Designing a nanobody against a hemerythrin from Ferrovibrio

The target is a hemerythrin from Ferrovibrio sp., or possibly one domain of it: MNSMTMCRCATLETIDVRFLAQGIRNALILGNTVRLMPGQAFLFVSDRDPKPFFYQLKNGFPGIFRWDYLGQGPDIWQICITRIAT

The starting binder is a 120-residue nanobody: QVQLQESGGGLVQAGGSLRLSCAASGSTPRYTFRGWYRQAPGKQRELLASIDNEFITIYADSVKDRFTISRDNAKNTVYLQINSLKPEDTAVYYCNSFQFDYGSDLLWYWGQGTQVTVSS

Backbone model:
């Protein structure tokens, strides 16, 4: 793989959270994240950098998930969350 | 708001098994994950397993074949069954409660830990 980690080539479910209140966004993203099987991923679209949420994921589930920015704003943020396979 | 009490640790020979328990008391939030973690000397704390209050379980791949998380809602207790123990499983085992309600901050509560020592 190159230095930029990409989502697997399988069809990705895309979750657009731009119209949701912040607490609902976190719940929806968390729910989809914890349902991932090893090697699976999903893509979400946000209108802000979700970095604070990712710190919470790392704190609670260290080593379980990886996230990759595919779009880095400023208006549209696209992130792929992957359940790390072993 | 939540107090966690681990139990069930101790000394066990390689190949043996233990069941760890984590009893919770205090407020019952709407949605929570209860998890088990361990920290060996000189190493970072690592997640082993986590279970929500519905039907989701998460396992670290390194232990998924040997460890099983479960819960007893009547006792507000989660368990970690740890089988086929190896000396490298020696660590302090911690439980936690990861809690949130919609529209609120994420909160973490930790137990004090229970020592598991696996002799060869």
């Amino acid at each position: 793989m190159n230095s930029m980690t990409m989502c697997r080539c399988a069809t990705l479910e895309t979750i657009d959270v731009r119209f949701l209140a912040q607490g609902i966004r976190n719940a929806l993203i968390l729910g989809n994240t914890v349902r991932l099987m090893p090697g699976q991923a999903f893509l979400f679209v946000s209108d802000r950098d979700p970095k604070p949420f990712f710190y919470q994921l790392k704190n609670g589930f260290p080593g379980i998930f990886r996230w990759d920015y595919l779009g880095q704003g400023p208006d549209i943020w696209q992130i792929c969350i992957t359940r790390i396979a072993t | 708001q939540v107090q966690l009490q681990e139990s069930g640790g101790g000394l066990v020979q390689a190949g043996g098994s233990l069941r760890l328990s984590c009893a919770a008391s205090g407020s019952t939030p709407r949605y929570t994950f209860r998890g088990w973690y361990r920290q060996a000397p000189g190493k970072q704390r690592e997640l082993l397993a986590s279970i929500d209050n519905e039907f989701i379980t998460i396992y670290a791949d390194s232990v998924k074949d040997r460890f099983t998380i479960s819960r007893d809602n009547a006792k507000n207790t989660v368990y970690l069954q740890i089988n086929s123990l190896k000396p490298e499983d020696t660590a302090v085992y911690y439980c936690n409660s990861f809690q949130f309600d919609y529209g609120s901050d994420l909160l973490w509560y930790w137990g004090q830990g229970t020592q598991v020592t696996v002799s060869s």

The site is mostly helical, taking in target residues Q22, G23, N26, A27, L30, G31, V34, R35, F53, Q56 and G60. Loops add F61, I64 and T86, and strands add F65 and R83.

Every structure and binding outcome here is computed, not measured. Each round makes changes to the parent sequence, the best design so far. Nanobody positions are counted straight along the chain, without an antibody numbering scheme.

1. With Y59L+F100V, in CDR2 and CDR3, predicted affinity for the target falls. Both changes trade an aromatic ring for a smaller aliphatic side chain. Neither the starting nanobody nor this variant settles into a reliable pose, so there are no contacts to explain the drop.

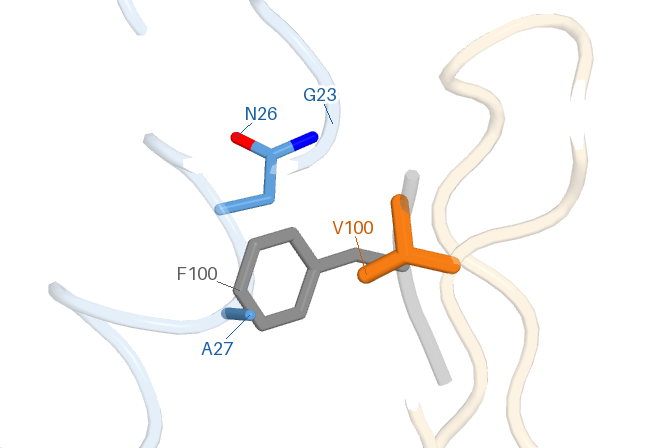
F100V near target G23, N26 and A27, with the old binder laid onto the new pose, the old side chain gray, the new one orange and target residues blue. Throughout, dashed lines are the polar contacts of just the one model drawn; the description keeps to bonds found in a majority of the models.

2. In simulations of the complex, I58M+Y59I is predicted to bind less favorably than the parent sequence. These CDR2 neighbors stay hydrophobic, but 58 loses its branching and 59 its ring. The pose remains uncertain, leaving the cause open.

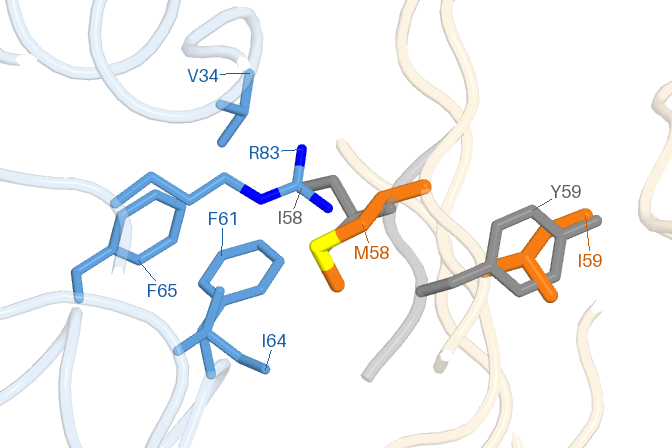
I58M+Y59I with target V34, F61, I64, F65 and R83.

3. Binding-wise, I58A+Y102R is predicted to be impaired. It cuts a CDR2 side chain back to a methyl group and puts a positive charge in CDR3. With no dependable pose, neither change can be singled out.

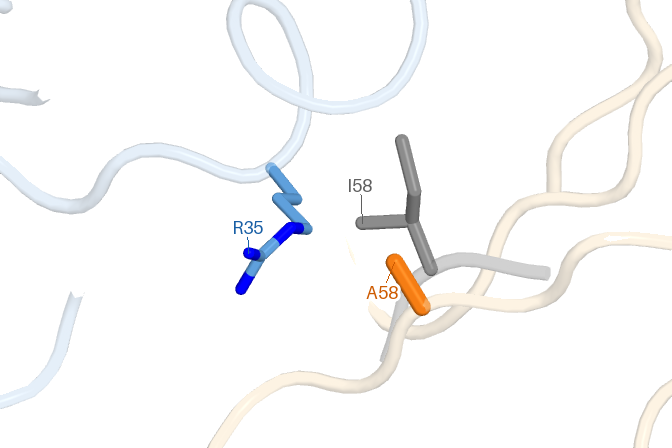
I58A near target R35, with the old binder laid onto the new pose.

4. After I58T+Y59K, the binder is expected to lose affinity. This stretch of CDR2 becomes more polar, gaining a hydroxyl and a charge, and the model still cannot place the nanobody with confidence.

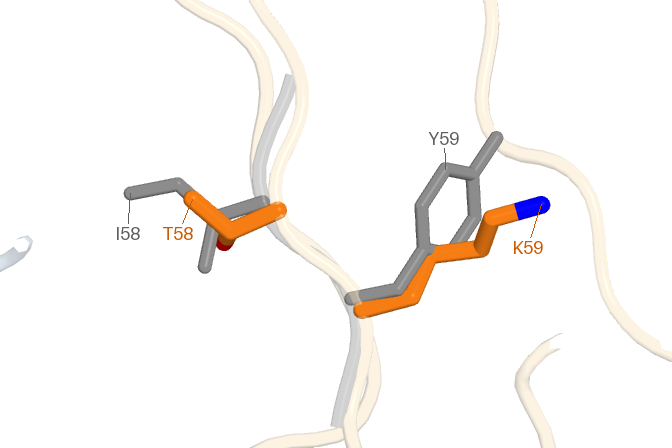
I58T+Y59K, with the old binder laid onto the new pose and no target residue close enough to draw.

5. With I58L+W108R, predicted affinity goes down. The CDR2 change only shifts a branch point, while the CDR3 change swaps a large ring for a charged chain. Again there is no trustworthy interface to inspect.

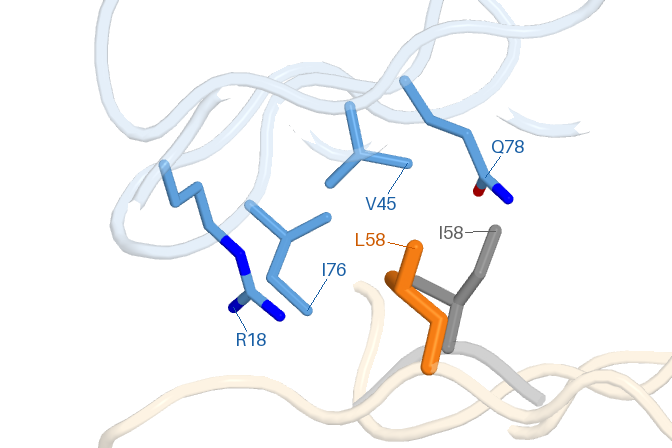
I58L near target R18, V45, I76 and Q78, with the old binder laid onto the new pose.

6. In simulations, S50V+F100G has less favorable computed binding than the parent sequence. CDR2 gains a small hydrophobic group and CDR3 loses a side chain altogether. How either meets the target is unresolved.

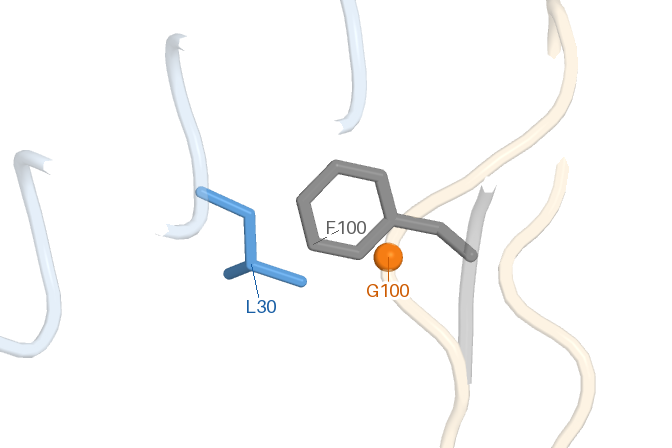
F100G near target L30, with the old binder laid onto the new pose.

7. Predicted binding is impaired for I56D+Y59M. This CDR2 pair introduces an acid and replaces a ring with a flexible chain, and it yields no convincing pose or explanation. The starting nanobody remains the parent sequence.

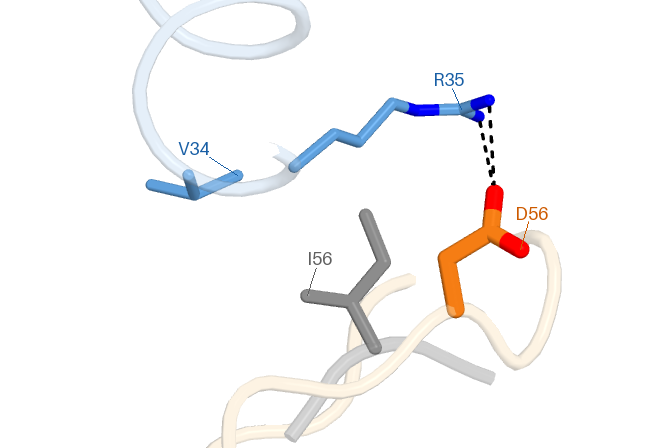
I56D with target V34 and R35.

8. After F98L+G103D, both in CDR3, expected affinity is about level with the parent sequence. A pose does emerge, with L98 resting against target F61 and D103 making no lasting contact. That brings no clear advantage, and the pair is not kept.

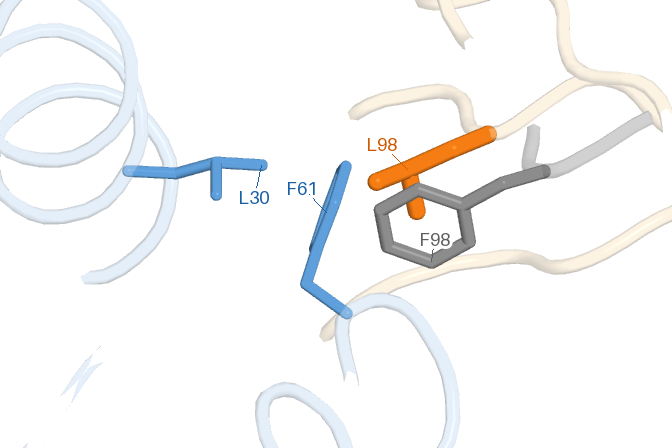
F98L with target L30 and F61.

9. With Y31M+F33V, both in CDR1, predicted affinity rises. Where the parent sequence has no settled pose, V33 now sits against target L30 and V34, while M31 has no consistent partner. A compact valine may fit this hydrophobic helix face better than a phenylalanine, though the two changes are not tested apart. This becomes the parent sequence.

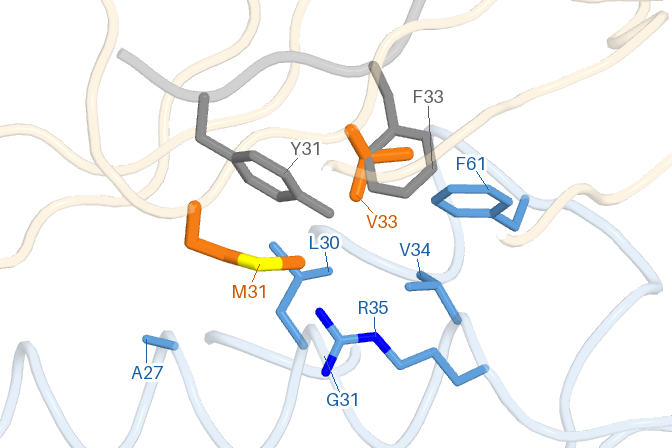
Y31M+F33V with target A27, L30, G31, V34, R35 and F61.

10. In simulations, D52E is predicted to bind far less favorably than the parent sequence. In CDR2, D52 lies against target V34 and forms a salt bridge with R35. Glutamate keeps the charge and adds just one methylene, yet the pose is no longer reliable. The likely lesson is that this spot needs the acid at the right distance from the backbone.

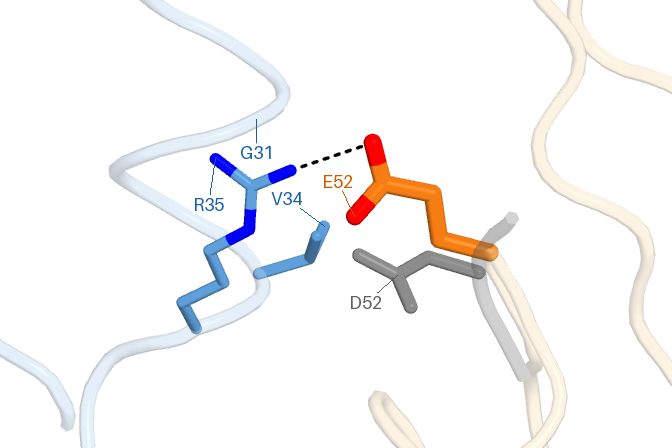
D52E with target G31, V34 and R35.

11. Binding-wise, S104G+L107V in CDR3 is predicted to be greatly improved. The contacts do not explain why: S104 has a backbone hydrogen bond to target N26, G104 only grazes that residue, and neither leucine nor valine at 107 holds a steady contact. Glycine might let the loop adopt a more suitable shape, but that is a guess. Both changes carry forward.

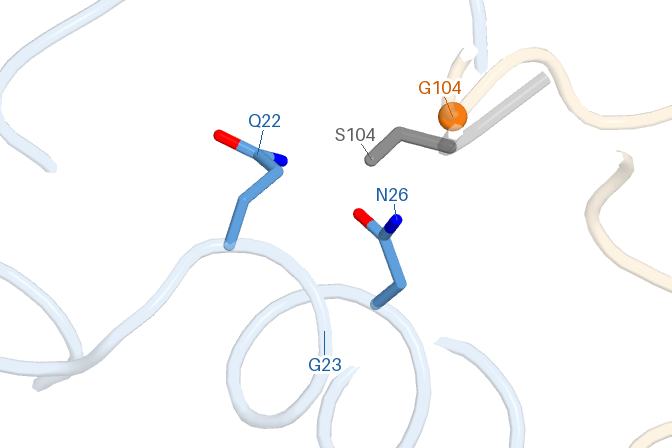
S104G with target Q22, G23 and N26.

12. After D52S+L106I, the binder is expected to suffer a large loss of affinity. S52 cannot make the salt bridge to target R35 and only brushes V34. In CDR3, I106 keeps the leucine's contacts with target F53 and Q56 and adds N26, but loses the backbone hydrogen bond to Q56. Binder N53 and E54 also let go of R35, and binder M31 loses a contact the parent sequence has with target G31. The unraveling around R35 suggests that D52 anchors CDR2, though L106I may share the blame.

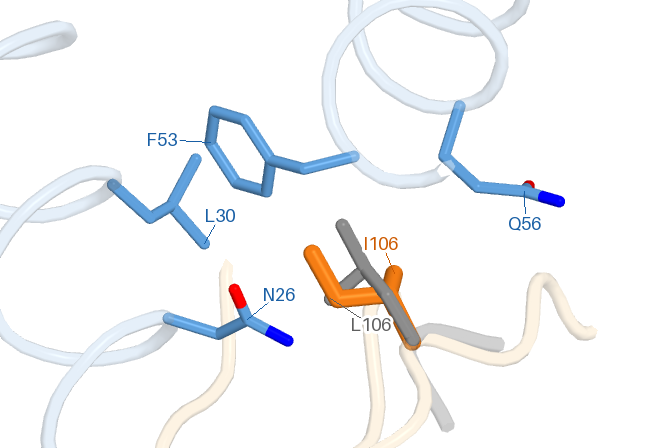
L106I with target N26, L30, F53 and Q56.

13. With V33L+F100Y, predicted affinity drops steeply. In the parent sequence, V33 touches target L30 and V34, and F100 touches N26 and L30. Both side chains grow, and the pose becomes uncertain. Crowding around L30 is plausible, but either change could be responsible.

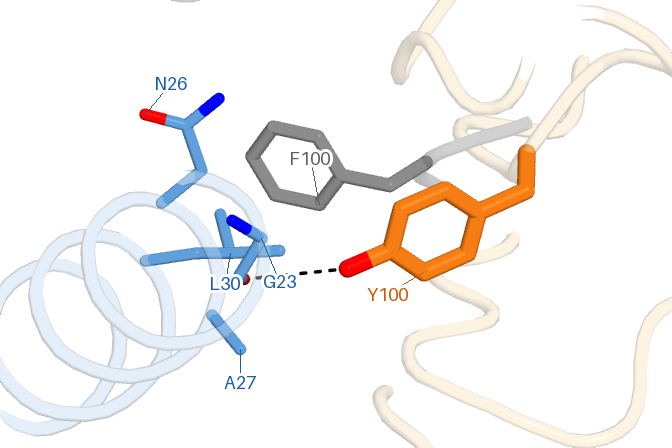
F100Y with target G23, N26, A27 and L30.

14. In simulations, I56Y is predicted to bind more favorably than the parent sequence. This CDR2 position lies against target R35 both before and after. A tyrosine ring probably gives the arginine a broader surface to rest on, perhaps with a cation–π attraction that isoleucine cannot offer. Y56 joins the parent sequence.

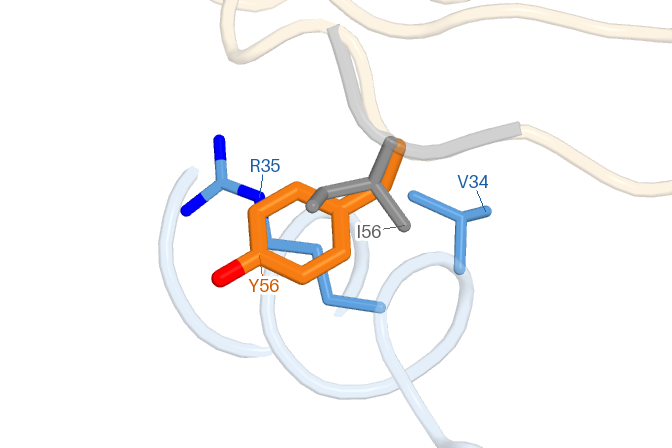
I56Y with target V34 and R35.

15. Predicted binding is essentially unchanged by F100W. The phenylalanine contacts target N26 and L30, while the tryptophan keeps only N26. Position 100 thus seems to tolerate bulk without profiting from it, which hints that size at 100 is not the trouble in round 13. The parent sequence keeps F100.

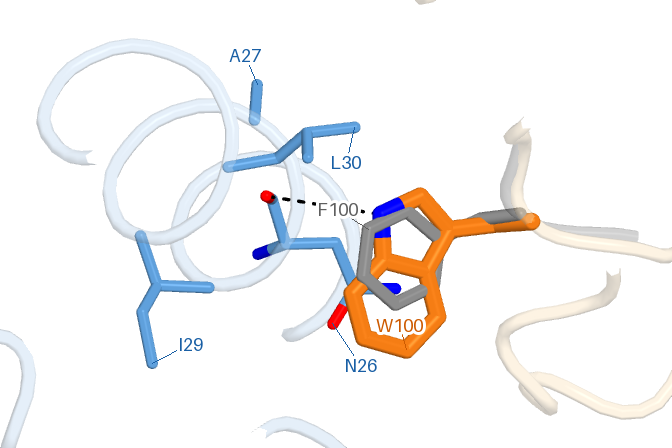
F100W with target N26, A27, I29 and L30.

16. After M31Y+F100L, the binder is expected to gain affinity. The restored Y31 keeps the methionine's contacts with target L30 and G31 but not A27. L100 meets target G23 instead of N26 and L30, and binder L106 picks up those two residues. Elsewhere, D52 loses its packing against target R35 while keeping the salt bridge, binder N53 loses its hydrogen bond to R35, and F98 leaves target F61. The smaller residue at 100 may let L106 settle against the helix, although neither change is isolated. Both are kept.

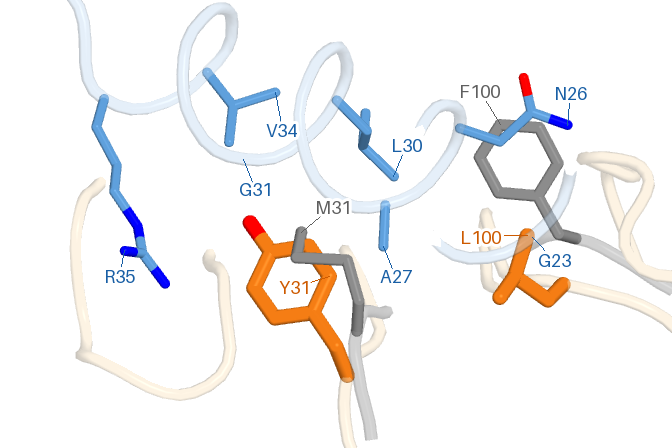
M31Y+F100L with target G23, N26, A27, L30, G31, V34 and R35.

17. With V107H+W108N, predicted affinity falls sharply. In the parent sequence, V107 only skims target Q56, whereas W108 covers G60 and F61. The variant has no reliable pose. A small polar asparagine is a poor substitute for a broad ring on that surface, so W108N is the likelier cause, but histidine at 107 could contribute. Neither is kept.

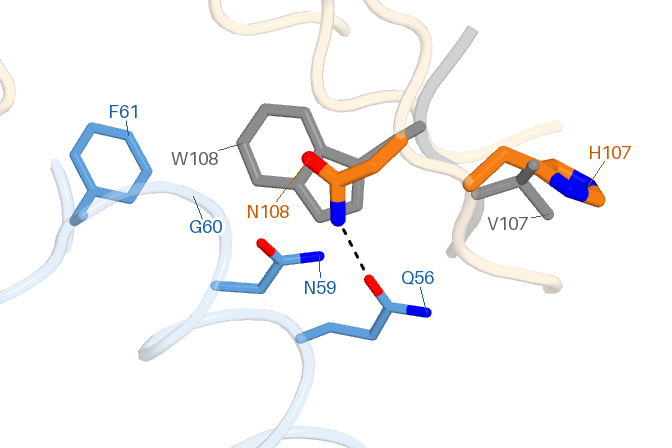
V107H+W108N with target Q56, N59, G60 and F61.

The best design is the one from round 16, which carries F33V+I56Y+F100L+S104G+L107V relative to the start: QVQLQESGGGLVQAGGSLRLSCAASGSTPRYTVRGWYRQAPGKQRELLASIDNEFYTIYADSVKDRFTISRDNAKNTVYLQINSLKPEDTAVYYCNSFQLDYGGDLVWYWGQGTQVTVSS

It has a confidently modeled interface and is predicted to bind far better than the starting nanobody.

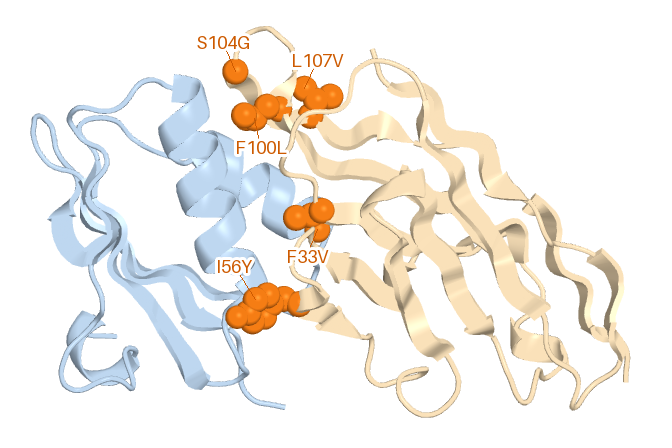
The whole final complex, with the target pale blue, the binder pale orange and side chains that differ from the start as orange spheres.

So what does this target want? The predictions favor hydrophobic cover for its L30 and V34, with a compact valine at binder position 33 and Y31, F98 and L106 also gathered around L30. At target R35 they favor a short acid, D52, for the salt bridge, with E54 and an aromatic Y56 alongside.

Target F61 is enclosed by binder L47, S50, I58 and W108, and I58 also reaches V34, I64, F65 and R83. Framework Y37 hydrogen-bonds to the backbone of target G60. In CDR3, the favored combination has a leucine at 100 against target G23, and backbone hydrogen bonds from G104 to target N26 and from L106 to target Q56.

The clearest thing to avoid, by these predictions, is lengthening D52. Removing its charge, enlarging V33, moving the branch of L106 and making W108 polar also look risky, though each is seen only alongside another change. The same caution applies to replacing I58 or Y59, which is tried only in pairs and without a reliable pose.